Design review: a nanobody against the antirestriction protein ArdA

The target is ArdA, a bacterial antirestriction protein; proteins of this family mimic DNA and so block restriction enzymes. The chain used here may be one domain of the full protein.

Target sequence: MRNHYHATPYDISAPGFSFTDYDDYLAQVRTCRNDHGDPVEEFSLHMVDGDNEVLFNALEISQATLEQWFTDFEPLAGDDLIKAIYLSEYVTGDMADILDWLDEVSIFEGDAEAFIIDYIEDCGLLDDMPENLQHYFDTEAFARSLLLGGDITEVNIMGSTYIVREN

The binder is a nanobody of 115 residues, numbered sequentially along the chain.

Starting binder sequence: EVQLVESGGGLVQTGDSLRLSCAASGSISSLIFMAWFRQAPGKQRELVARVNFDGSTIYADFAKVRFTISRDTAKQTVYLQMSSLRPEDTAVYYCAVLLLSGKYWGQGTQVTVSS

Predicted complex (target, then binder):
Amino acid sequence: MRNHYHATPYDISAPGFSFTDYDDYLAQVRTCRNDHGDPVEEFSLHMVDGDNEVLFNALEISQATLEQWFTDFEPLAGDDLIKAIYLSEYVTGDMADILDWLDEVSIFEGDAEAFIIDYIEDCGLLDDMPENLQHYFDTEAFARSLLLGGDITEVNIMGSTYIVREN
Amino acid sequence: EVQLVESGGGLVQTGDSLRLSCAASGSISSLIFMAWFRQAPGKQRELVARVNFDGSTIYADFAKVRFTISRDTAKQTVYLQMSSLRPEDTAVYYCAVLLLSGKYWGQGTQVTVSS
């Protein structure tokens, strides 16, 4: 589904407009006039319909940053979308840093104990142990210690729980 | 990166005791366990004992009565106290540390138990 946006002028006598890409925005902003026929240049921007509104809002997209939104951020999907939301909300307000750091974080969908169980199994970390001894330790307590120590971070993004780890 | 240095091995007689030490350099964050393994000539490496992050301990059956693993968290050191040593305990003993970041092995220390 294509994202739909609305530009709302601060001048209440001017009509707003809807747009779907940056060229559409540019074409419409150039023609916006108030009741007196004066150009209207200042707008607030909103995503009306789209899958990545959380990121749009987290980045506080404005007229100054709208082009970069379409170029670099709107295309983000899957894990990269979740990572970008995490970085924008918890780490930095700098859009260039977010893009540079996408490969510097890892995410897992689930709670901290589920992450520990999956990570140990996937990496074969206990393969040197006898099979009957591979499962004996308190995974819940271990996960809690990692959260308290800051080795992993548990966040809720777009209704799902994620575990974030910095590489 | 974590580096592990074992010490305390040597040549002893049946019935003697030895204490192995393994000091870890570097940051031990996200520790899963510290452990001792051994490998006798021509045999596969086998677990001797491990101490989990919460201090709980696990032993192989042959070690349960005669060996004790312990950890000094402040010194980042794990110990293996071996008593009533037998010739079949002759092996290279390896320290291992498992972190979320990966598995690290020491170079090993030789323990030889003579008749």
């Amino acid at each position: 589904m294509r994202n739909h946006y609305h530009a709302t002028p601060y001048d209440i006598s001017a009509p707003g407009f809807s747009f779907t890409d940056y060229d559409d925005y540019l074409a419409q902003v150039r023609t916006c006039r108030n009741d007196h026929g004066d150009p209207v240049e200042e707008f607030s921007l909103h995503m009306v319909d789209g899958d990545n509104e959380v990121l749009f809002n987290a980045l506080e997209i404005s007229q100054a940053t709208l082009e970069q939104w379409f170029t670099d951020f709107e295309p983000l999907a899957g894990d990269d979308l979740i990572k970008a939301i995490y970085l924008s909300e918890y780490v930095t307000g700098d859009m260039a840093d977010i893009l540079d750091w996408l490969d510097e974080v890892s995410i897992f969908e689930g709670d901290a104990e589920a992450f520990i169980i999956d990570y140990i199994e996937d990496c074969g970390l206990l393969d040197d142990m006898p099979e009957n001894l591979q499962h004996y330790f308190d995974t819940e307590a271990f996960a809690r210690s990692l959260l308290l120590g800051g080795d992993i971070t548990e966040v809720n993004i777009m209704g799902s729980t994620y575990i974030v780890r910095e590489n | 990166e974590v580096q592990l240095v074992e010490s305390g091995g040597g040549l002893v007689q049946t019935g003697d005791s030895l204490r192995l030490s393994c000091a870890a350099s570097g940051s031990i964050s996200s520790l899963i366990f510290m452990a001792w393994f051994r490998q006798a000539p021509g045999k596969q490496r086998e677990l001797v004992a491990r101490v989990n992050f919460d201090g709980s301990t696990i032993y192989a059956d042959f070690a349960k009565v005669r060996f004790t693993i312990s950890r000094d968290t402040a010194k980042q050191t794990v110990y293996l106290q071996m008593s009533s040593l037998r010739p079949e305990d002759t092996a290279v003993y390896y320290c291992a540390v498992l972190l979320l970041s990966g598995k690290y092995w020491g170079q090993g220390t030789q323990v030889t138990v003579s008749s």

The site on the target combines helices and loops. Its greasy part includes Leu125, Leu126, Met129, Phe137, Ala141 and Phe142, with Phe115, Ile116, Tyr119 and Leu146 alongside. Acidic residues sit among them: Asp127, Asp128, Asp138 and Asp151. A binder here has to cover hydrophobic surface while coping with a good deal of negative charge.

At the outset, the binder's CDR1 and CDR2 cover Phe137 and Phe142, its CDR3 reaches Leu125 and Tyr119, and its framework leans on Asp128, Met129 and Pro130. The structures and the binding outcomes below are all computed by a prediction model; none is measured in the lab. Each mutant is compared with the parent, meaning the best design so far.

1. The first mutation is S56R, in CDR2. In the parent, Ser56 makes no lasting contact with the target. S56R: predicted binding improves plainly over the parent. The new Arg56 lies against the target's Tyr136. A likely reason is reach: arginine is much longer than serine and can use a surface that serine leaves empty. S56R is carried forward.

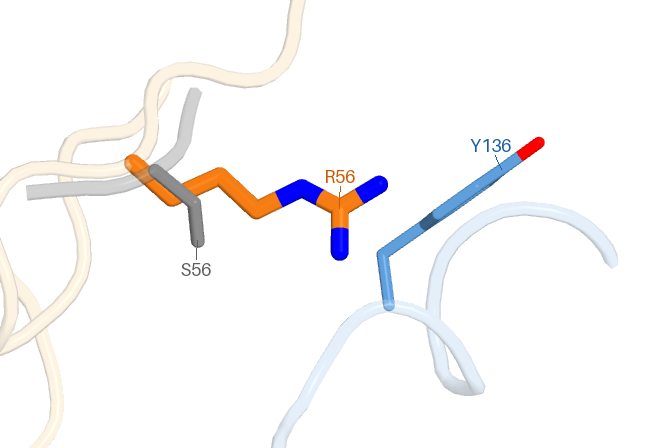
Close-up of S56R, with the old side chain in gray, the new one in orange and the target's Tyr136 in blue. Throughout, dashed lines are the polar contacts of just the one model drawn; a bond that most other predictions lack is treated as absent in the text.

2. N52D changes another CDR2 residue. The parent's Asn52 hydrogen-bonds through its side chain to the backbone of the target's Tyr136. Here's what N52D does to this binder: it is predicted to raise affinity, by a plain margin. Asp52 itself keeps only slight contact with the target's Tyr136 and Phe137. Around it, the binder's Arg56 gains a hydrogen bond to the backbone of Tyr136, while Arg50 loses its own bond there. One bond replaces another, so the contacts don't really explain the gain. N52D joins the parent.

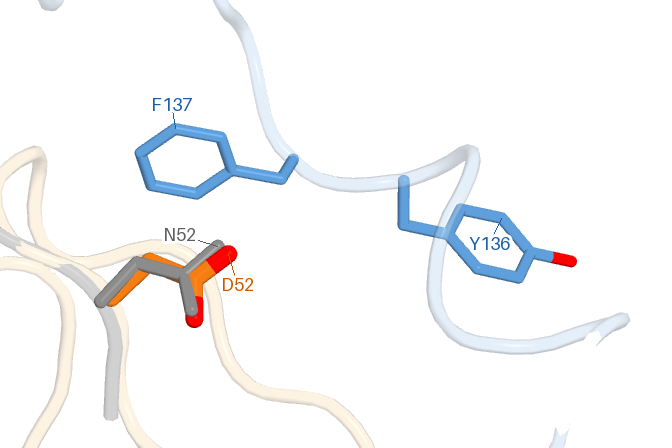
Close-up of N52D, with the target's Tyr136 and Phe137.

3. F53V is also in CDR2. The parent's Phe53 packs against three target residues: Phe137, Ala141 and Phe142. The binder carrying F53V is predicted to underperform the parent in binding the target, and by a large margin. The model finds no placement of the mutant that can be trusted, so there are no new contacts to read. Valine is smaller than phenylalanine and has no aromatic ring, so it probably fills this greasy patch poorly. The parent keeps Phe53.

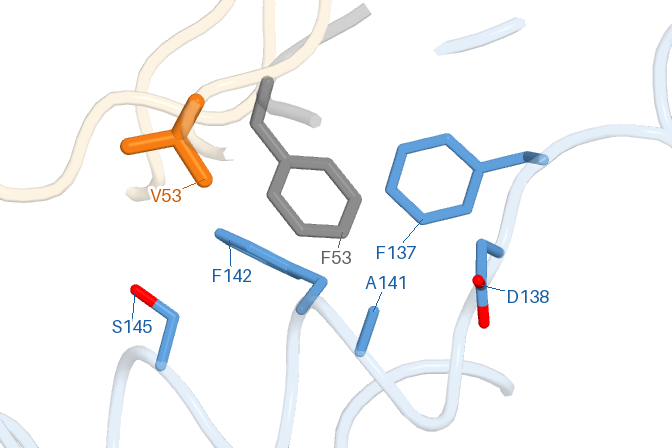
Close-up of F53V, with the target's Phe137, Asp138, Ala141, Phe142 and Ser145.

4. L98I moves to CDR3, where the parent's Leu98 packs on the target's Leu125. Once L98I is introduced, the predicted interaction between binder and target strengthens plainly. Ile98 still packs on Leu125, and two binder neighbors now join it there: Ile32 and Lys103. Lys103 also gains a side-chain hydrogen bond to the backbone of the target's Gly124. Leucine and isoleucine are equally greasy and equal in size, so the gain may lie in the side chain's shape and in these extra neighboring contacts. L98I is carried forward.

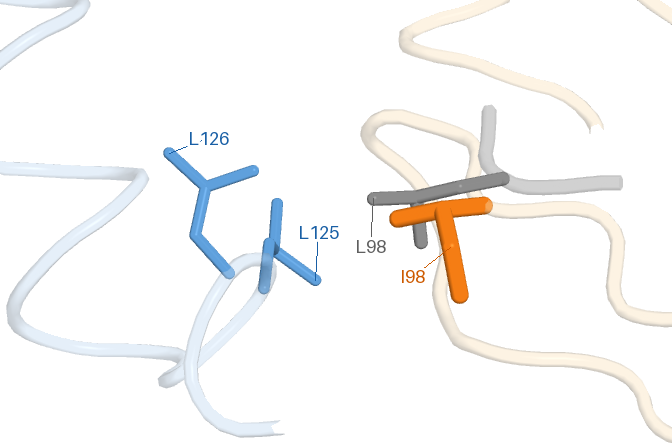
Close-up of L98I, with the target's Leu125 and Leu126.

5. L31S + G102S pairs a CDR1 mutation with one in CDR3. Both parent residues sit at the margin: Leu31 just reaches the target's Phe142, and Gly102 just reaches Leu125. L31S + G102S is likely a setback, and the predicted loss is large. No reliable pose emerges, so the new serines can't be assigned contacts. Replacing greasy Leu31 with a small polar residue may contribute, but the two mutations come together and neither can be blamed alone. The parent is unchanged.

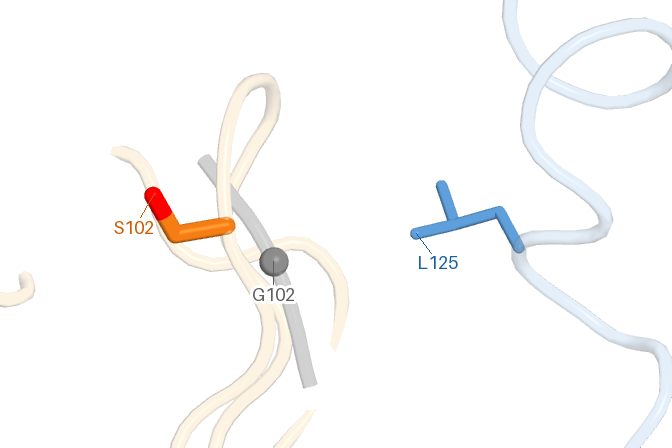
Close-up of G102S, with the target's Leu125.

6. K103N targets a busy CDR3 residue. The parent's Lys103 forms a salt bridge with the target's Asp128, hydrogen-bonds to the backbone of Gly124 and packs on Leu125. Honestly, the K103N mutant looks like a step backward in the prediction, a plain one though not among the large losses. Asn103 keeps the packing on Leu125 but loses both polar contacts. Asparagine carries no charge, so it can't replace the salt bridge to Asp128, which probably accounts for much of the loss. Lys103 stays in the parent.

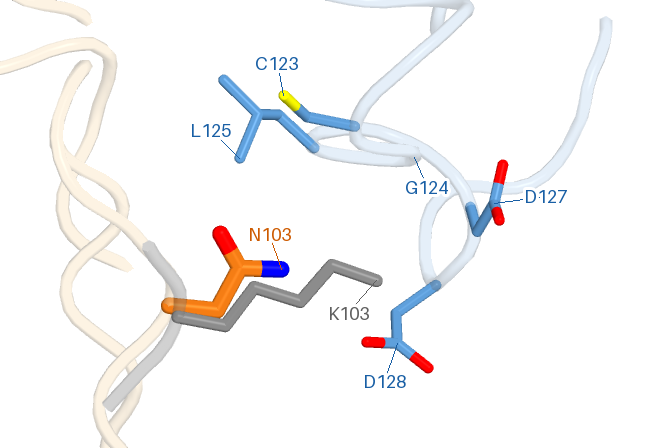
Close-up of K103N, with the target's Cys123, Gly124, Leu125, Asp127 and Asp128.

7. L31R returns to CDR1, this time on its own. Leu31 makes only a light contact with the target's Phe142. L31R: predicted binding deteriorates sharply versus the parent. Again the model settles on no dependable pose, so it is unknown where Arg31 would go. Arginine is long and charged where leucine is compact and greasy, and that change of character is a plausible cause. Still, the parent's slight contact doesn't explain why the loss is so large. Leu31 is retained.

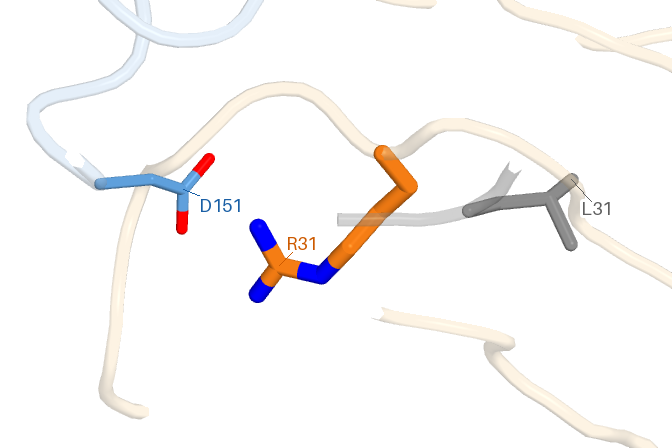
Close-up of L31R, with the target's Asp151.

8. L100R sits near the tip of CDR3. The parent's Leu100 packs on the target's Tyr119 and also hydrogen-bonds to it through the binder's own backbone. Here's what L100R does to this binder: it is predicted to lower affinity by a large margin. The mutant has no pose firm enough to show new contacts. The likely problem is a charged side chain facing a largely hydrophobic part of the target, where little would offset the cost of burying it. The parent keeps Leu100.

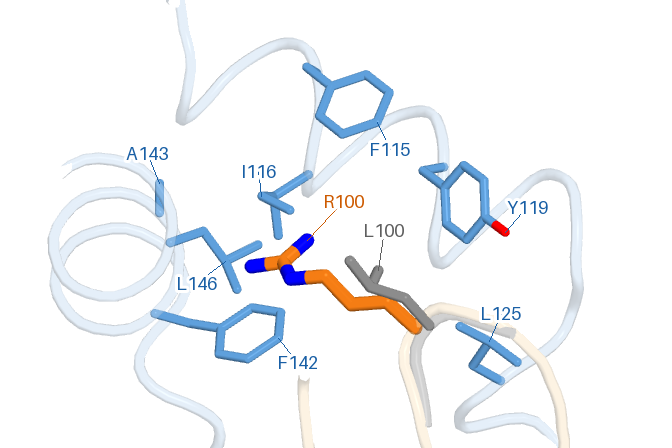
Close-up of L100R, the mutant laid onto the earlier design's pose, with the target's Phe115, Ile116, Tyr119, Leu125, Phe142, Ala143 and Leu146.

9. F33L + I98L joins a CDR1 mutation to the return of leucine at position 98. The parent's Phe33 packs on the target's Leu126 and Met129, and Ile98 packs on Leu125. The binder carrying F33L + I98L is predicted to match the parent in binding the target. Leu33 keeps Met129 but gives up Leu126, while Leu98 only lightly touches Leu125, Leu126 and Met129. All four side chains are hydrophobic, which may be why so little changes overall. A gain at one position could also be hiding a loss at the other. The parent stays as it is.

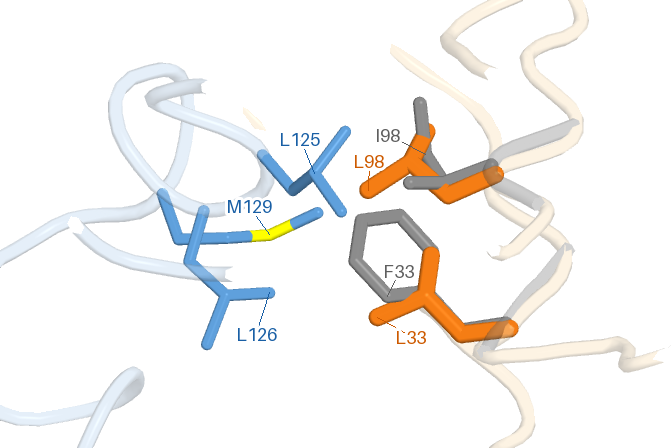
Close-up of F33L + I98L, with the target's Leu125, Leu126 and Met129.

10. I32Y + F53Y places two tyrosines in the greasy center of the interface. The parent's Ile32 packs on the target's Leu125, Phe137 and Phe142, and Phe53 packs on Phe137, Ala141 and Phe142. Once I32Y + F53Y is introduced, the predicted interaction with the target weakens greatly. Tyr32 loses Leu125. Tyr53 loses Phe137, though it gains a side-chain hydrogen bond to the backbone of Ala141. The binder's Asp54 also moves out of its unfavorable closeness to the target's Asp138, which should help if anything. Added hydroxyl groups probably suit this hydrophobic surface poorly, but the pair doesn't show which tyrosine does the harm. Neither is kept.

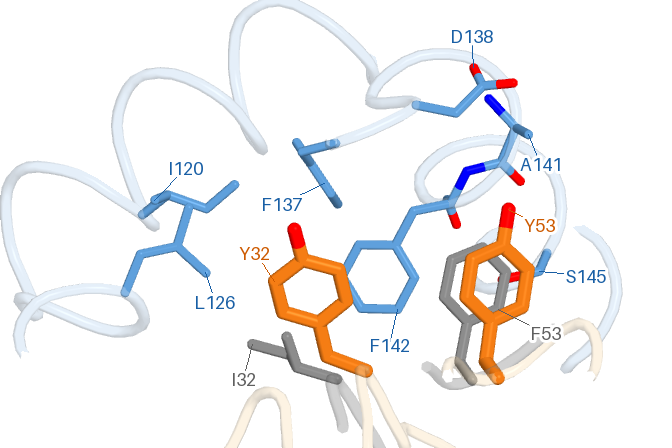
Close-up of I32Y + F53Y, with the target's Ile120, Leu126, Phe137, Asp138, Ala141, Phe142 and Ser145.

11. K103W puts a large aromatic residue where the parent's Lys103 bridges to the target's Asp128, bonds to the backbone of Gly124 and packs on Leu125. K103W is likely a setback, with a large predicted loss. Trp103 packs on the target's Met129 and Phe137 instead. Meanwhile the binder's Ile32 and Ile98 lose Leu125, and Trp105 loses Asp128. The new aromatic contacts evidently don't make up for the missing positive charge and the disturbed neighbors. Lys103 remains.

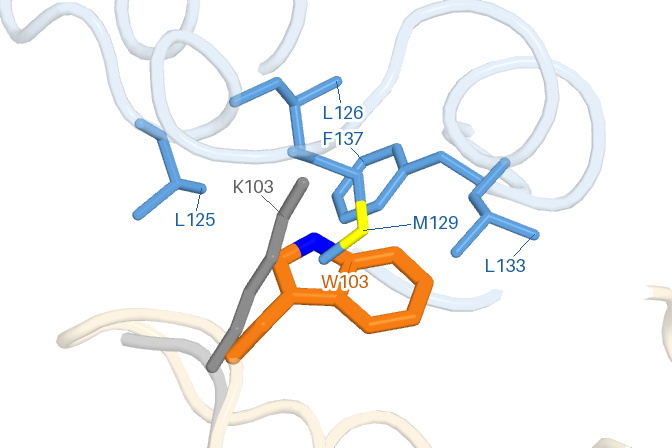
Close-up of K103W, the old binder laid onto the new pose, with the target's Leu125, Leu126, Met129, Leu133 and Phe137.

12. F53I tries a branched aliphatic residue in CDR2. The parent's Phe53 covers the target's Phe137, Ala141 and Phe142. Honestly, the F53I mutant looks like a large step backward in the prediction. The model offers no credible pose, so Ile53 has no contacts to report. Isoleucine is greasy but lacks the flat ring of phenylalanine, and greasiness alone seems not to be enough beside two target phenylalanines. The parent holds on to Phe53.

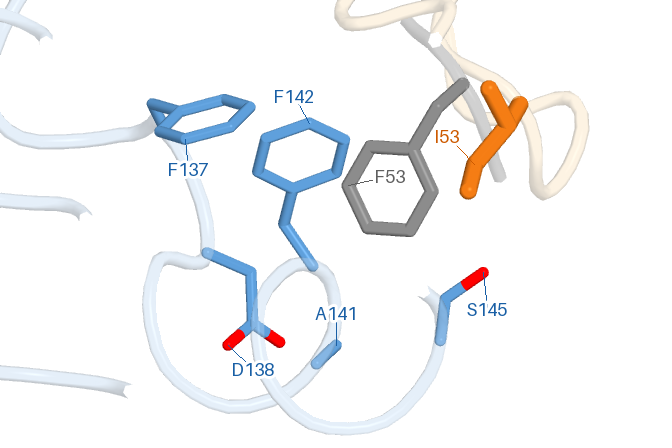
Close-up of F53I, with the target's Phe137, Asp138, Ala141, Phe142 and Ser145.

13. F33L + L100M combines the CDR1 mutation from trial 9 with a new one in CDR3. The parent's Phe33 packs on the target's Leu126 and Met129; Leu100 packs on Tyr119 and bonds to it through the binder's backbone. F33L + L100M: predicted binding improves plainly over the parent. Leu33 keeps only Met129. Met100 keeps the backbone bond and now packs on Phe115, Ile116, Tyr119, Phe142 and Leu146. Methionine's longer, flexible, greasy chain probably helps it reach this wider hydrophobic surface, although the contribution of F33L remains unseparated. Both mutations enter the parent.

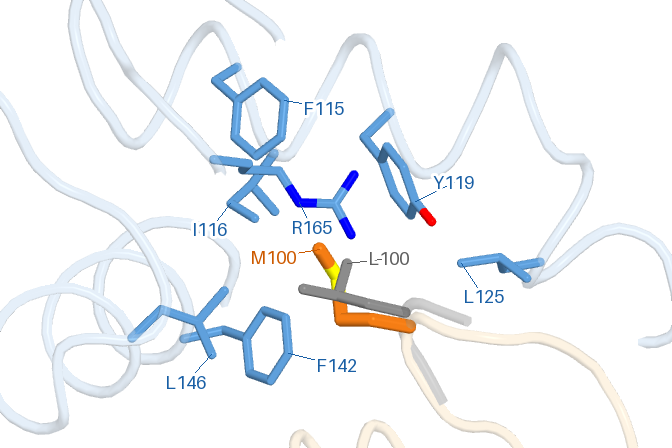
Close-up of L100M, with the target's Phe115, Ile116, Tyr119, Leu125, Phe142, Leu146 and Arg165.

14. A35L enlarges a small CDR1 residue. The parent's Ala35 makes only marginal contact with the target's Met129. Here's what A35L does to this binder: it is predicted to lower affinity by a large margin. Leu35 finds no stable contact of its own. The binder's Leu33 and Leu47 both lose Met129, and Arg56 loses its bond to the backbone of Tyr136. The added bulk probably disturbs the residues around it. Ala35 is kept.

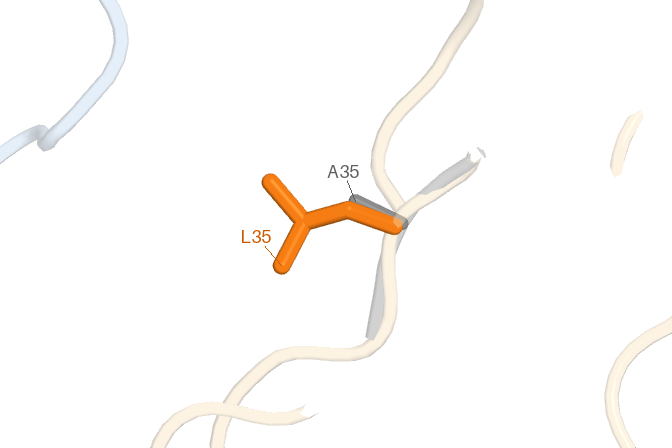
Close-up of A35L, the old binder laid onto the new pose, with no target residue close enough to be drawn.

15. M100F asks whether an aromatic residue can replace the parent's Met100, which packs on the target's Phe115, Ile116, Tyr119, Phe142 and Leu146 and bonds to Tyr119 through its backbone. The binder carrying M100F is predicted to match the parent in binding the target. Phe100 gives up Ile116, picks up Arg165 and keeps the rest, including the backbone bond. Both side chains are large and hydrophobic, which fits the even result. The parent keeps Met100.

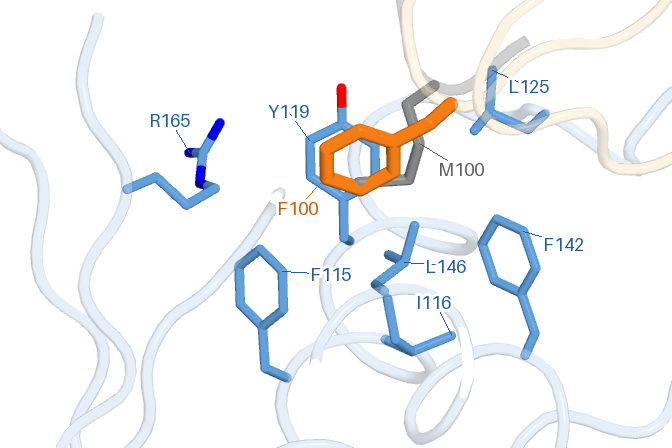
Close-up of M100F, with the target's Phe115, Ile116, Tyr119, Leu125, Phe142, Leu146 and Arg165.

16. F53L puts leucine in place of the parent's Phe53, which packs on the target's Phe137, Ala141 and Phe142. Once F53L is introduced, the predicted interaction between binder and target weakens greatly. No pose is reliable enough to show what Leu53 touches. Like valine and isoleucine at this position, leucine is hydrophobic but not aromatic, so the missing ring is again the likeliest explanation. Phe53 stays.

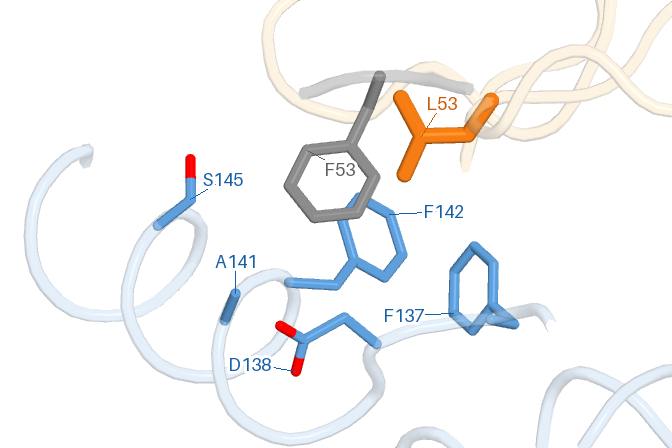
Close-up of F53L, with the target's Phe137, Asp138, Ala141, Phe142 and Ser145.

17. R56K swaps one positively charged CDR2 residue for another. The parent's Arg56 hydrogen-bonds through its side chain to the backbone of the target's Tyr136. R56K is likely a wash. Lys56 gives up that bond and forms a salt bridge with the target's Asp138. One polar contact replaces another and the positive charge is preserved, which may explain the balance. The parent keeps Arg56.

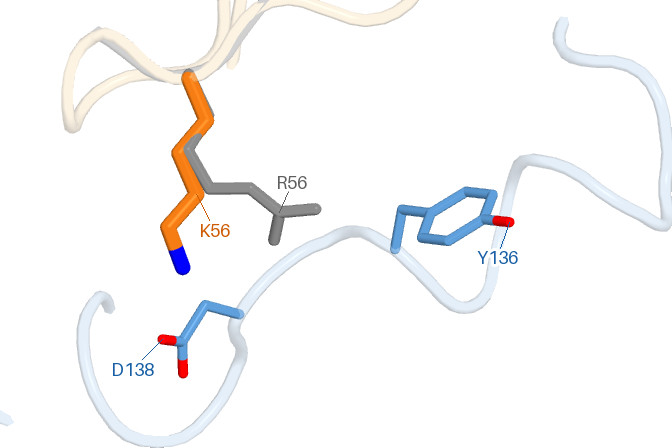
Close-up of R56K, with the target's Tyr136 and Asp138.

The overall best is therefore the design from trial 13, carrying S56R + N52D + L98I + F33L + L100M. It is predicted to bind far better than the starting binder, and its modelled interface is confident.

Final binder sequence: EVQLVESGGGLVQTGDSLRLSCAASGSISSLILMAWFRQAPGKQRELVARVDFDGRTIYADFAKVRFTISRDTAKQTVYLQMSSLRPEDTAVYYCAVILMSGKYWGQGTQVTVSS

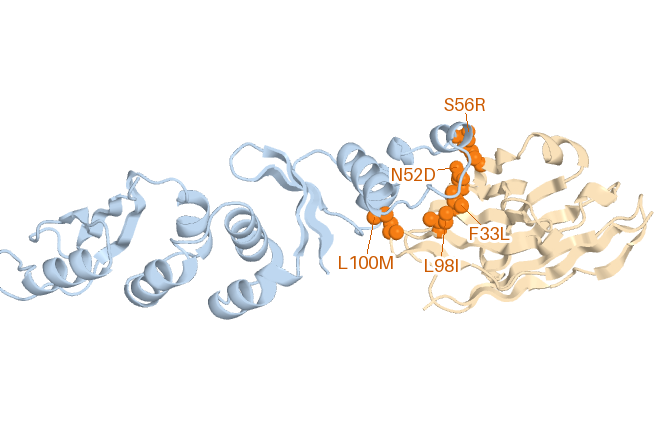
The whole final complex, with the target in pale blue, the binder in pale orange and the side chains that differ from the start as orange spheres.

What this target wants from a binder, as far as the predictions go, is a greasy core with positive charge placed around it. Position 53 is the clearest case: they favor phenylalanine against the target's Phe137, Ala141 and Phe142, and valine, isoleucine and leucine all fall far short. Tyrosine also does badly there, though it was tried only together with I32Y.

Position 100 calls for a large hydrophobic side chain facing Phe115, Tyr119, Phe142 and Leu146. Methionine and phenylalanine look equivalent, and arginine is strongly disfavored. At position 98 a greasy residue should meet Leu125. Isoleucine beats leucine when tested alone, but the advantage is not visible when leucine returns alongside F33L. Leucine is tolerated at position 33, with its own effect still unknown.

Position 103 favors lysine, which answers Asp128 and also reaches Gly124 and Leu125; asparagine costs binding and tryptophan costs more. Position 56 favors a positive charge, as arginine or lysine, near Tyr136 and Asp138. Aspartate at position 52 is favored too, for reasons the contacts leave open.

The predictions advise against bulk at position 35 and against arginine at position 31. Serine at 31 is doubtful as well, having failed only in company with G102S. The binder's Asp54 still sits close to the target's Asp138, an unfavorable pairing of like charges that no mutation here tests directly.